The target is a sporulation protein from Ruminococcus sp., possibly a single domain of it.

Target sequence: MIAVNQKPIFADRIELSGNTDIYFDRCRRLLECTDMLMLLEAGGHRIAVWGHSLSASDYSSSGLHISGEIRAIEFDGGL

Starting nanobody, numbered sequentially along the chain: DVQLVESGGGLVQPGGSLRLSCAASESIVRRYSLAWYRQGPGEQRELVAVILTDDITNYADSVKGRFTISRDNAKNMVYLLMSNLRPEDTAVYYCNRAGIPPWGQGTQVTVSS

Co-folded model of the target and the binder:
Amino acid sequence: MIAVNQKPIFADRIELSGNTDIYFDRCRRLLECTDMLMLLEAGGHRIAVWGHSLSASDYSSSGLHISGEIRAIEFDGGL
Amino acid sequence: DVQLVESGGGLVQPGGSLRLSCAASESIVRRYSLAWYRQGPGEQRELVAVILTDDITNYADSVKGRFTISRDNAKNMVYLLMSNLRPEDTAVYYCNRAGIPPWGQGTQVTVSS
Repeated sequence: MIAVNQKPIFADRIELSGNTDIYFDRCRRLLECTDMLMLLEAGGHRIAVWGHSLSASDYSSSGLHISGEIRAIEFDGGL
Repeated sequence: DVQLVESGGGLVQPGGSLRLSCAASESIVRRYSLAWYRQGPGEQRELVAVILTDDITNYADSVKGRFTISRDNAKNMVYLLMSNLRPEDTAVYYCNRAGIPPWGQGTQVTVSS
């Protein structure tokens, strides 16, 4: 086995467009999906997206899009 | 070890009021958004009220205008004031941090004439 020295890439990229759209490059699981709360696992974190009129789309092994009125994004360390 | 302990449930007539309490064993009330869930007989648990860390609140349509969630960070308490109760509000009520175990034992609310 060869250890390869590399720059750390911790790129669970999360893109927030205003307060209406959030995009996750990777989403391991969507645990709760309601108009008030989206709960997901991504990047080794449990992530809660709180808001109003939330909906989820494009959920796949390669990402997740949440739209609506996003009020808070909370990270619960480690899974 | 973090616990959320619900209390304040009981038997009440339609149109009545109750205040539920949720005590945290640590200062998680200050650090996280908190929610009340309920589970009626034979039903799945549903989210009914949310309070964010900045005290903005949100409610399921079925309880808007009747239920009020609040928090007291100094006492590590969250409350649910329920008014104008209806038979369909009968459920075990749970306080939780985003729908993830462990769940408390809950507190039973029964609305019956």

All structures and changes in binding described here are computer predictions, not laboratory measurements.

## Variant 1: CDR1

Problem: Binder Tyr32 grazes target Glu74 and Asp76, while binder Ser33 rests on target Trp50 and hydrogen-bonds to Glu74 through backbone and side chain. What do Tyr32Thr and Ser33Gly do?

Solution: The variant underperforms the parent, the best design so far, in silico. It has no reliable pose. Glycine may loosen the loop and give up contact with Trp50, but either mutation could be responsible.

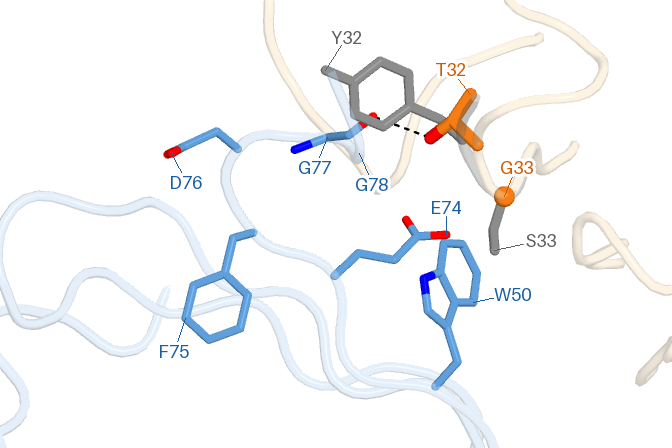
Ser33Gly and Tyr32Thr near target Trp50, Glu74 and Asp76, with old side chains gray, new ones orange and target residues blue. Throughout, dashed lines are the polar contacts of just the one model drawn; the text goes by what most predictions agree on, which may be fewer bonds.

## Variant 2: CDR3

Problem: Binder Gly99 only brushes target Glu32. How does Gly99Arg fare?

Solution: It ties in silico, so the parent stays. Arg99 forms a salt bridge with Glu32, contacts target Leu39 and makes a backbone hydrogen bond to target Arg46. These additions do not explain the tie.

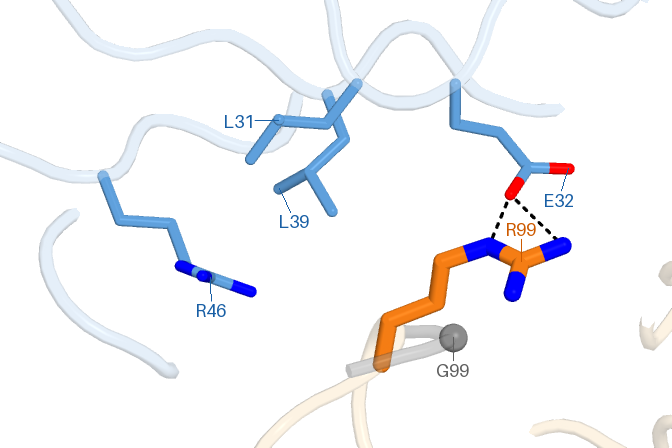
Gly99Arg with target Glu32, Leu39 and Arg46.

## Variant 3: CDR1 and CDR3

Problem: Binder Tyr32 lies at the interface's edge, and Ile100 leans on target Arg46. What follows from Tyr32Asn with Ile100Trp?

Solution: No real change is expected, and the parent stands. Trp100 spreads over target Leu31, Leu39, Arg46 and Gly78, but binder Ser33 loses its backbone bond to target Glu74, perhaps cancelling the gain.

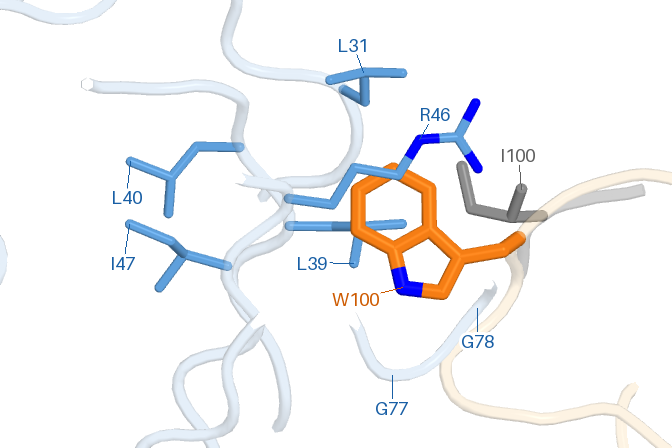
Ile100Trp with target Leu31, Leu39, Arg46 and Gly78.

## Variant 4: Ser33 and Arg97

Problem: Binder Ser33 bonds to target Glu74, and binder Arg97 pairs with target Asp76. What about Ser33Asp with Arg97His?

Solution: The pair is expected to hurt badly, and no dependable complex emerges. Aspartate probably repels Glu74, while the shorter, mostly neutral histidine is a poor partner for Asp76.

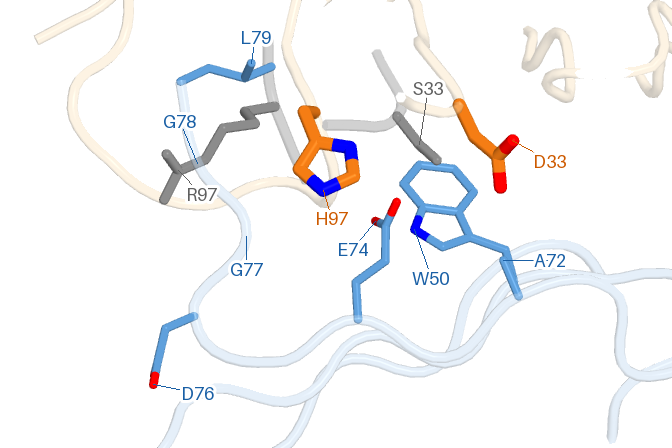
Ser33Asp and Arg97His near target Trp50, Glu74 and Asp76.

## Variant 5: CDR2

Problem: Binder Leu52 lies against target Trp50 and Arg71, and Ile56 skims Arg71. Do Leu52Lys and Ile56Met help or hurt?

Solution: They underperform severely in silico, leaving the pose uncertain. Lysine may be at fault, bringing positive charge to a hydrophobic contact beside Arg71.

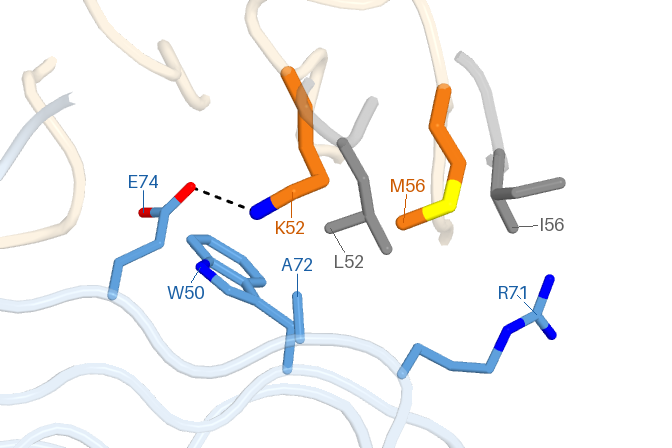
Leu52Lys and Ile56Met near target Trp50 and Arg71.

## Variant 6: Ala98

Problem: Binder Ala98, in CDR3, sits against target Trp50. What does Ala98Leu do?

Solution: This mutation alone is expected to hurt greatly. With no trustworthy pose to inspect, the likeliest explanation is that leucine is too large for the space beside Trp50.

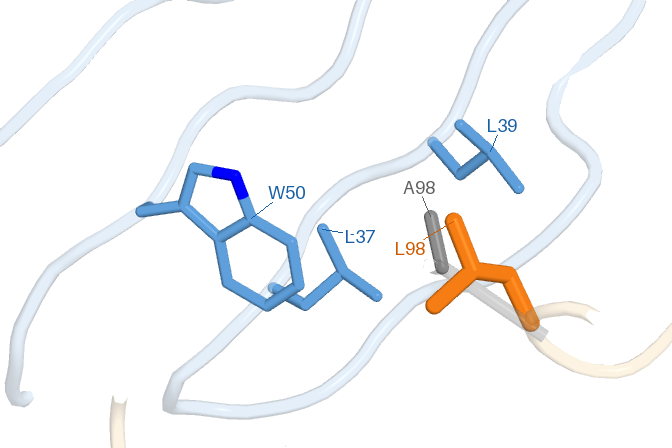
Ala98Leu with target Leu37, Leu39 and Trp50.

## Variant 7: Leu34 and Asp54

Problem: Binder Leu34 has no lasting target contact, whereas Asp54 in CDR2 forms a salt bridge with target Arg71. How do Leu34Met and Asp54Asn compare?

Solution: They match the parent in silico and are not kept. Neither new residue holds a contact, suggesting that this salt bridge is dispensable.

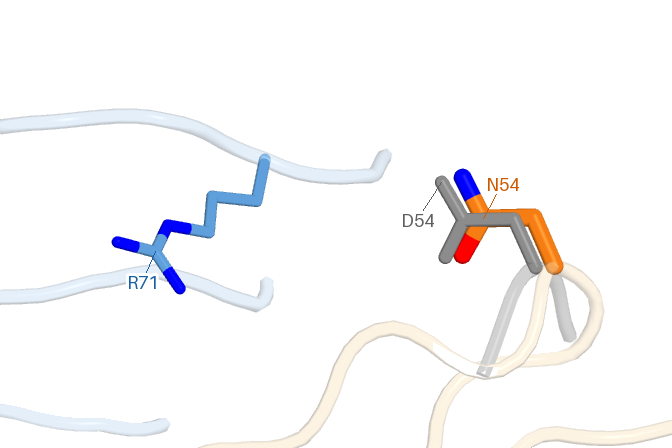
Asp54Asn with target Arg71.

## Variant 8: Along CDR2

Problem: Binder Leu52 and Asp54 meet target Arg71. Binder Asn58 touches target Met36 and hydrogen-bonds to His52 and the Gly51 backbone. What comes of Leu52Tyr, Asp54Trp and Asn58Val?

Solution: Together they are expected to hurt. The pose is unresolved, but valine cannot reproduce asparagine's side-chain bonds, and the aromatic rings may crowd the site.

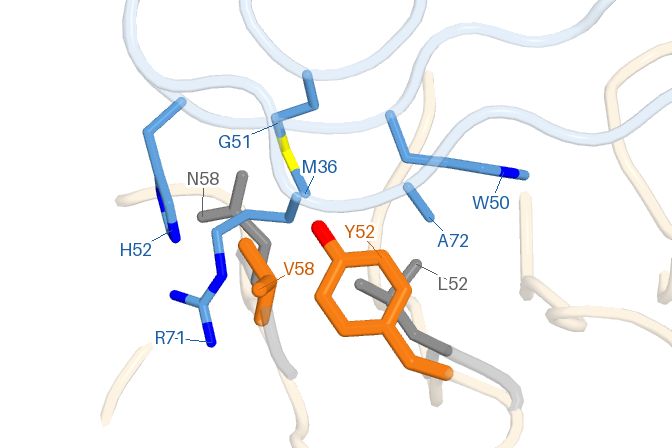
Asn58Val and Leu52Tyr near target Met36, Trp50, Gly51, His52 and Arg71.

## Variant 9: Around target Trp50

Problem: Binder Val50 and Leu52 both contact target Trp50, and Tyr59 grazes target Met36. What is the effect of Val50Leu, Leu52Trp and Tyr59Val?

Solution: The variant underperforms by a wide margin in silico and finds no convincing pose. Enlarging the residues around Trp50 plausibly spoils a close fit.

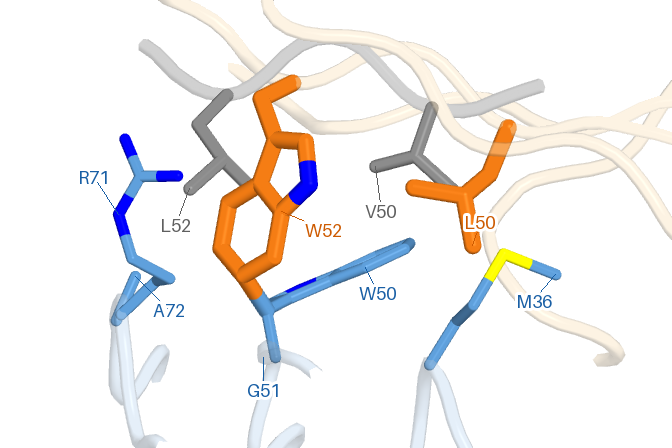
Leu52Trp and Val50Leu near target Met36, Trp50 and Arg71.

## Variant 10: Ala35 and Asn58

Problem: Binder Ala35 lightly touches target Trp50, and Asn58 bonds to target Gly51 and His52. What do Ala35Lys and Asn58Phe bring?

Solution: They are expected to hurt sharply, and the binder cannot be placed reliably. Lysine may not fit beside Trp50, and phenylalanine lacks asparagine's polar groups.

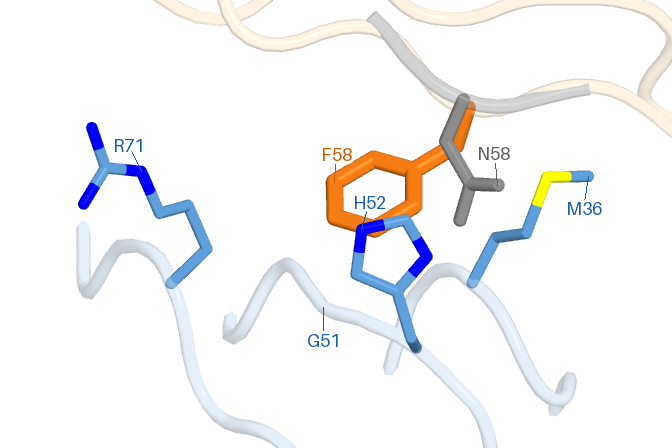
Asn58Phe, laid onto the parent's pose, with target Met36, Gly51 and His52.

## Variant 11: Ile56

Problem: Binder Ile56, in CDR2, makes only glancing contact with target Arg71. How does Ile56Asp fare?

Solution: It outperforms in silico and becomes the parent. Asp56 lies against Arg71, forms a salt bridge with it and hydrogen-bonds to target His52. A carboxylate apparently suits this polar, basic patch better than a hydrocarbon does.

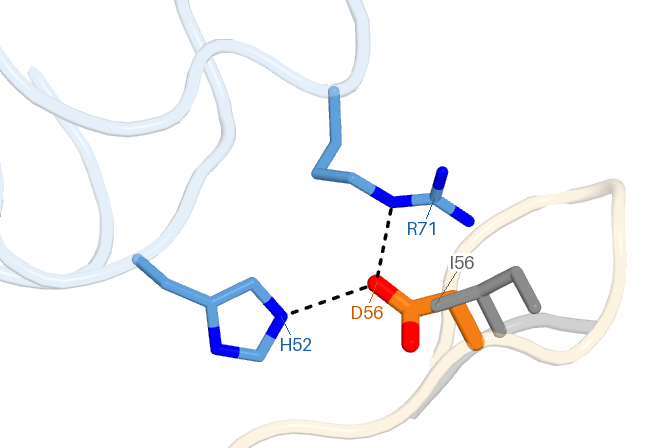
Ile56Asp with target His52 and Arg71.

## Variant 12: Gly99 and Ile100

Problem: Binder Gly99 skims target Glu32 and Leu39, and Ile100 contacts target Arg46 and Asp76. What happens with Gly99Arg and Ile100Lys?

Solution: The pair is expected to help and is carried forward. Arg99 forms a salt bridge with Glu32, Lys100 forms one with Asp76, and the backbones of binder Ala98 and Arg99 bond to Arg46. Charge complementarity is the likely reason. Gly99Arg alone was neutral in an earlier parent, so the gain may come from lysine or the combination.

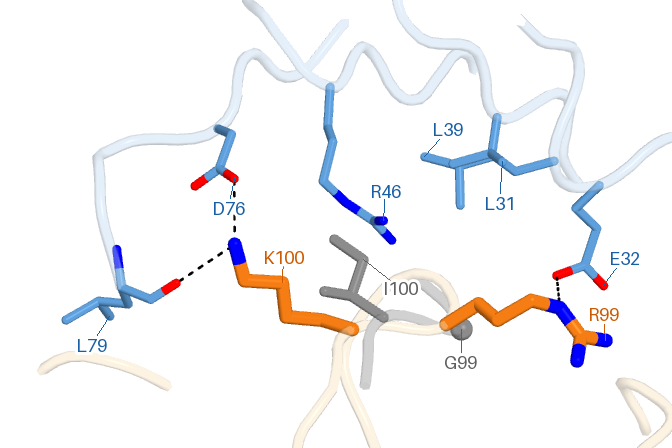
Ile100Lys and Gly99Arg with target Glu32, Arg46 and Asp76.

## Variant 13: Arg31, Ser33 and Lys100

Problem: Binder Arg31 has no persistent contact, Ser33 bonds to target Glu74, and Lys100 pairs with target Asp76. What do Arg31Gln, Ser33Tyr and Lys100Gln do?

Solution: They underperform heavily in silico. Tyr33 touches target Trp50 and Glu74 without hydrogen bonding, and Gln100 loses the salt bridge. Both losses probably contribute.

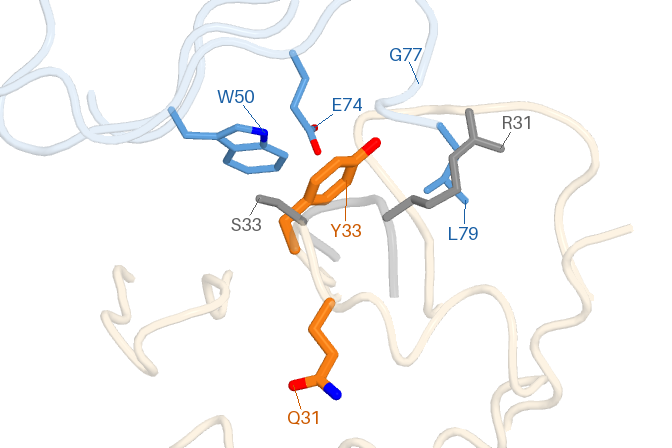
Ser33Tyr and Arg31Gln with target Trp50 and Glu74.

## Variant 14: Tyr32, Thr57 and Asn58

Problem: Binder Tyr32 and Thr57 brush target Glu74 and His52 respectively, while Asn58 bonds to target Gly51 and His52. What results from Tyr32Phe, Thr57Ser and Asn58Gly?

Solution: The set is expected to hurt. Phe32 and Ser57 remain peripheral, while Gly58 keeps only a faint touch on target Met36, making the lost hydrogen bonds the likeliest cause.

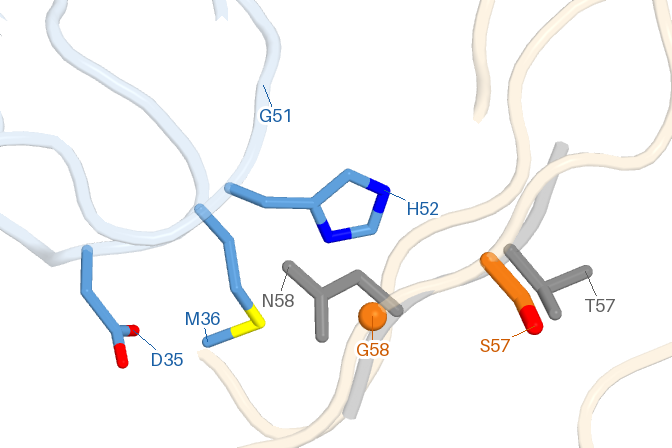
Asn58Gly and Thr57Ser with target Met36, Gly51 and His52.

## Variant 15: Val29, Ser33 and Thr53

Problem: Binder Val29 and Thr53 hold no steady contacts, while Ser33 engages target Trp50 and Glu74. How do Val29Ile, Ser33Ala and Thr53Leu perform?

Solution: The variant outperforms in silico and becomes the parent. Ala33 keeps the Trp50 contact and the backbone bond to Glu74, so the hydroxyl appears unnecessary. Binder Leu47 now reaches Trp50, while Ile29 and Leu53 stay off the target. The fit may be better, but no single mutation can be credited.

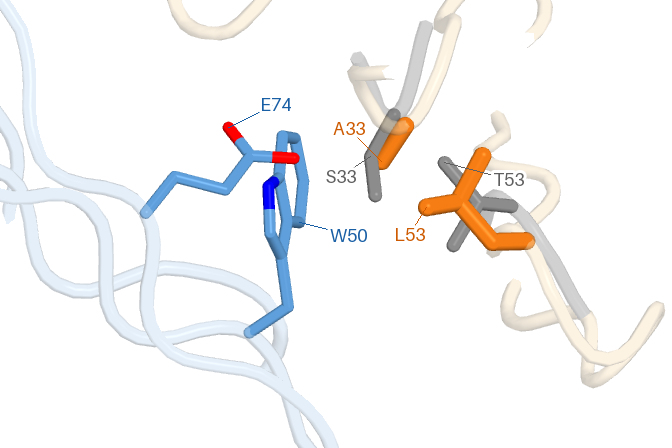
Ser33Ala and Thr53Leu with target Trp50 and Glu74.

## Variant 16: Asn58, Arg97 and Ala98

Problem: Binder Asn58 bonds to target Gly51 and His52, Arg97 pairs with target Asp76, and Ala98 contacts target Leu37, Trp50 and Arg46. What about Asn58Thr, Arg97Asp and Ala98Glu?

Solution: In silico, they underperform drastically. Thr58 loses the Gly51 bond, Asp97 loses the salt bridge, and Glu98 sits near target Glu74. Repulsion from this acidic surface probably adds to the damage.

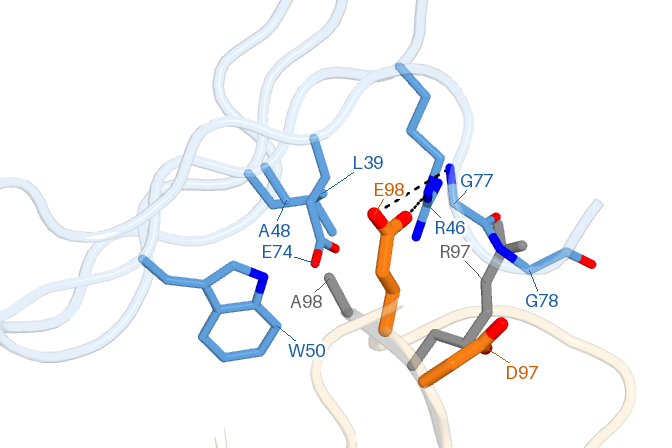
Ala98Glu and Arg97Asp with target Arg46, Trp50 and Glu74.

## Variant 17: Asp56, Ala98 and Arg99

Problem: Binder Asp56 engages target His52 and Arg71, Ala98 makes a backbone bond to target Arg46, and Arg99 pairs with target Glu32. What follows from Asp56Glu, Ala98Pro and Arg99Asn?

Solution: They are expected to hurt severely, and no credible pose remains. Proline may distort the backbone near Arg46, asparagine cannot form a salt bridge, and glutamate may overreach.

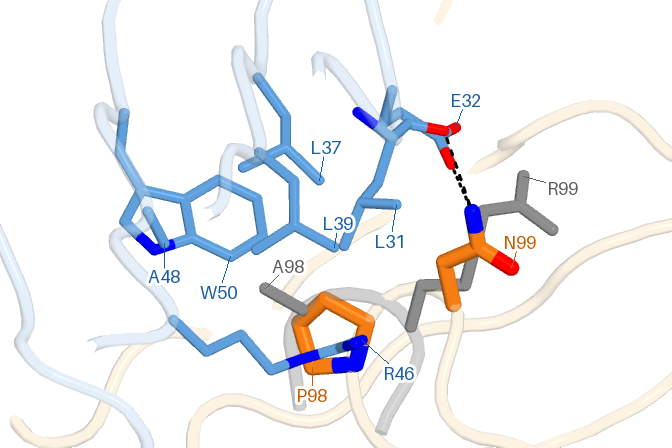
Ala98Pro and Arg99Asn near target Glu32, Arg46 and Trp50.

## What the target wants

The best design is variant 15, which carries Val29Ile, Ser33Ala, Thr53Leu, Ile56Asp, Gly99Arg and Ile100Lys. It far outperforms the starting nanobody in silico, with a confidently predicted interface.

Final sequence: DVQLVESGGGLVQPGGSLRLSCAASESIIRRYALAWYRQGPGEQRELVAVILLDDDTNYADSVKGRFTISRDNAKNMVYLLMSNLRPEDTAVYYCNRARKPPWGQGTQVTVSS

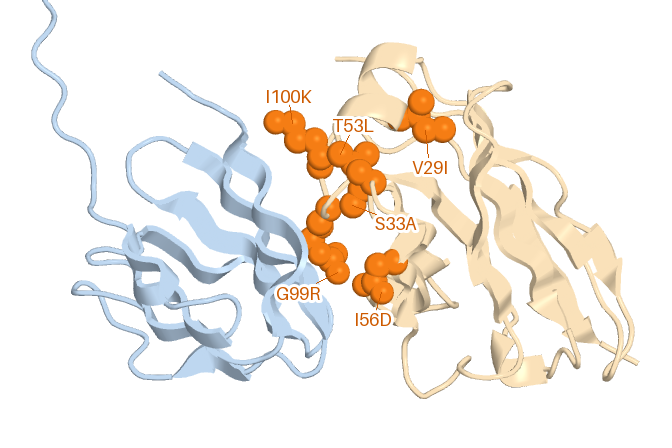
The final complex, with the target pale blue, the binder pale orange and side chains that differ from the start as orange spheres.

The predictions favor a close, hydrophobic fit around target Trp50, with small residues at binder positions 33 and 98 and moderate aliphatic ones at 47, 50 and 52. In CDR2, they favor Asp56 facing target His52 and Arg71, and Asn58 bonding to target Gly51 and His52. In CDR3, they favor positive charges: Arg97 and Lys100 for target Asp76, and Arg99 for target Glu32, which binder Tyr37 also hydrogen-bonds.

They disfavor bulk around Trp50, acidic residues near target Glu74 and Asp76, and replacement of binder Asn58, although most of this evidence comes from combined mutations.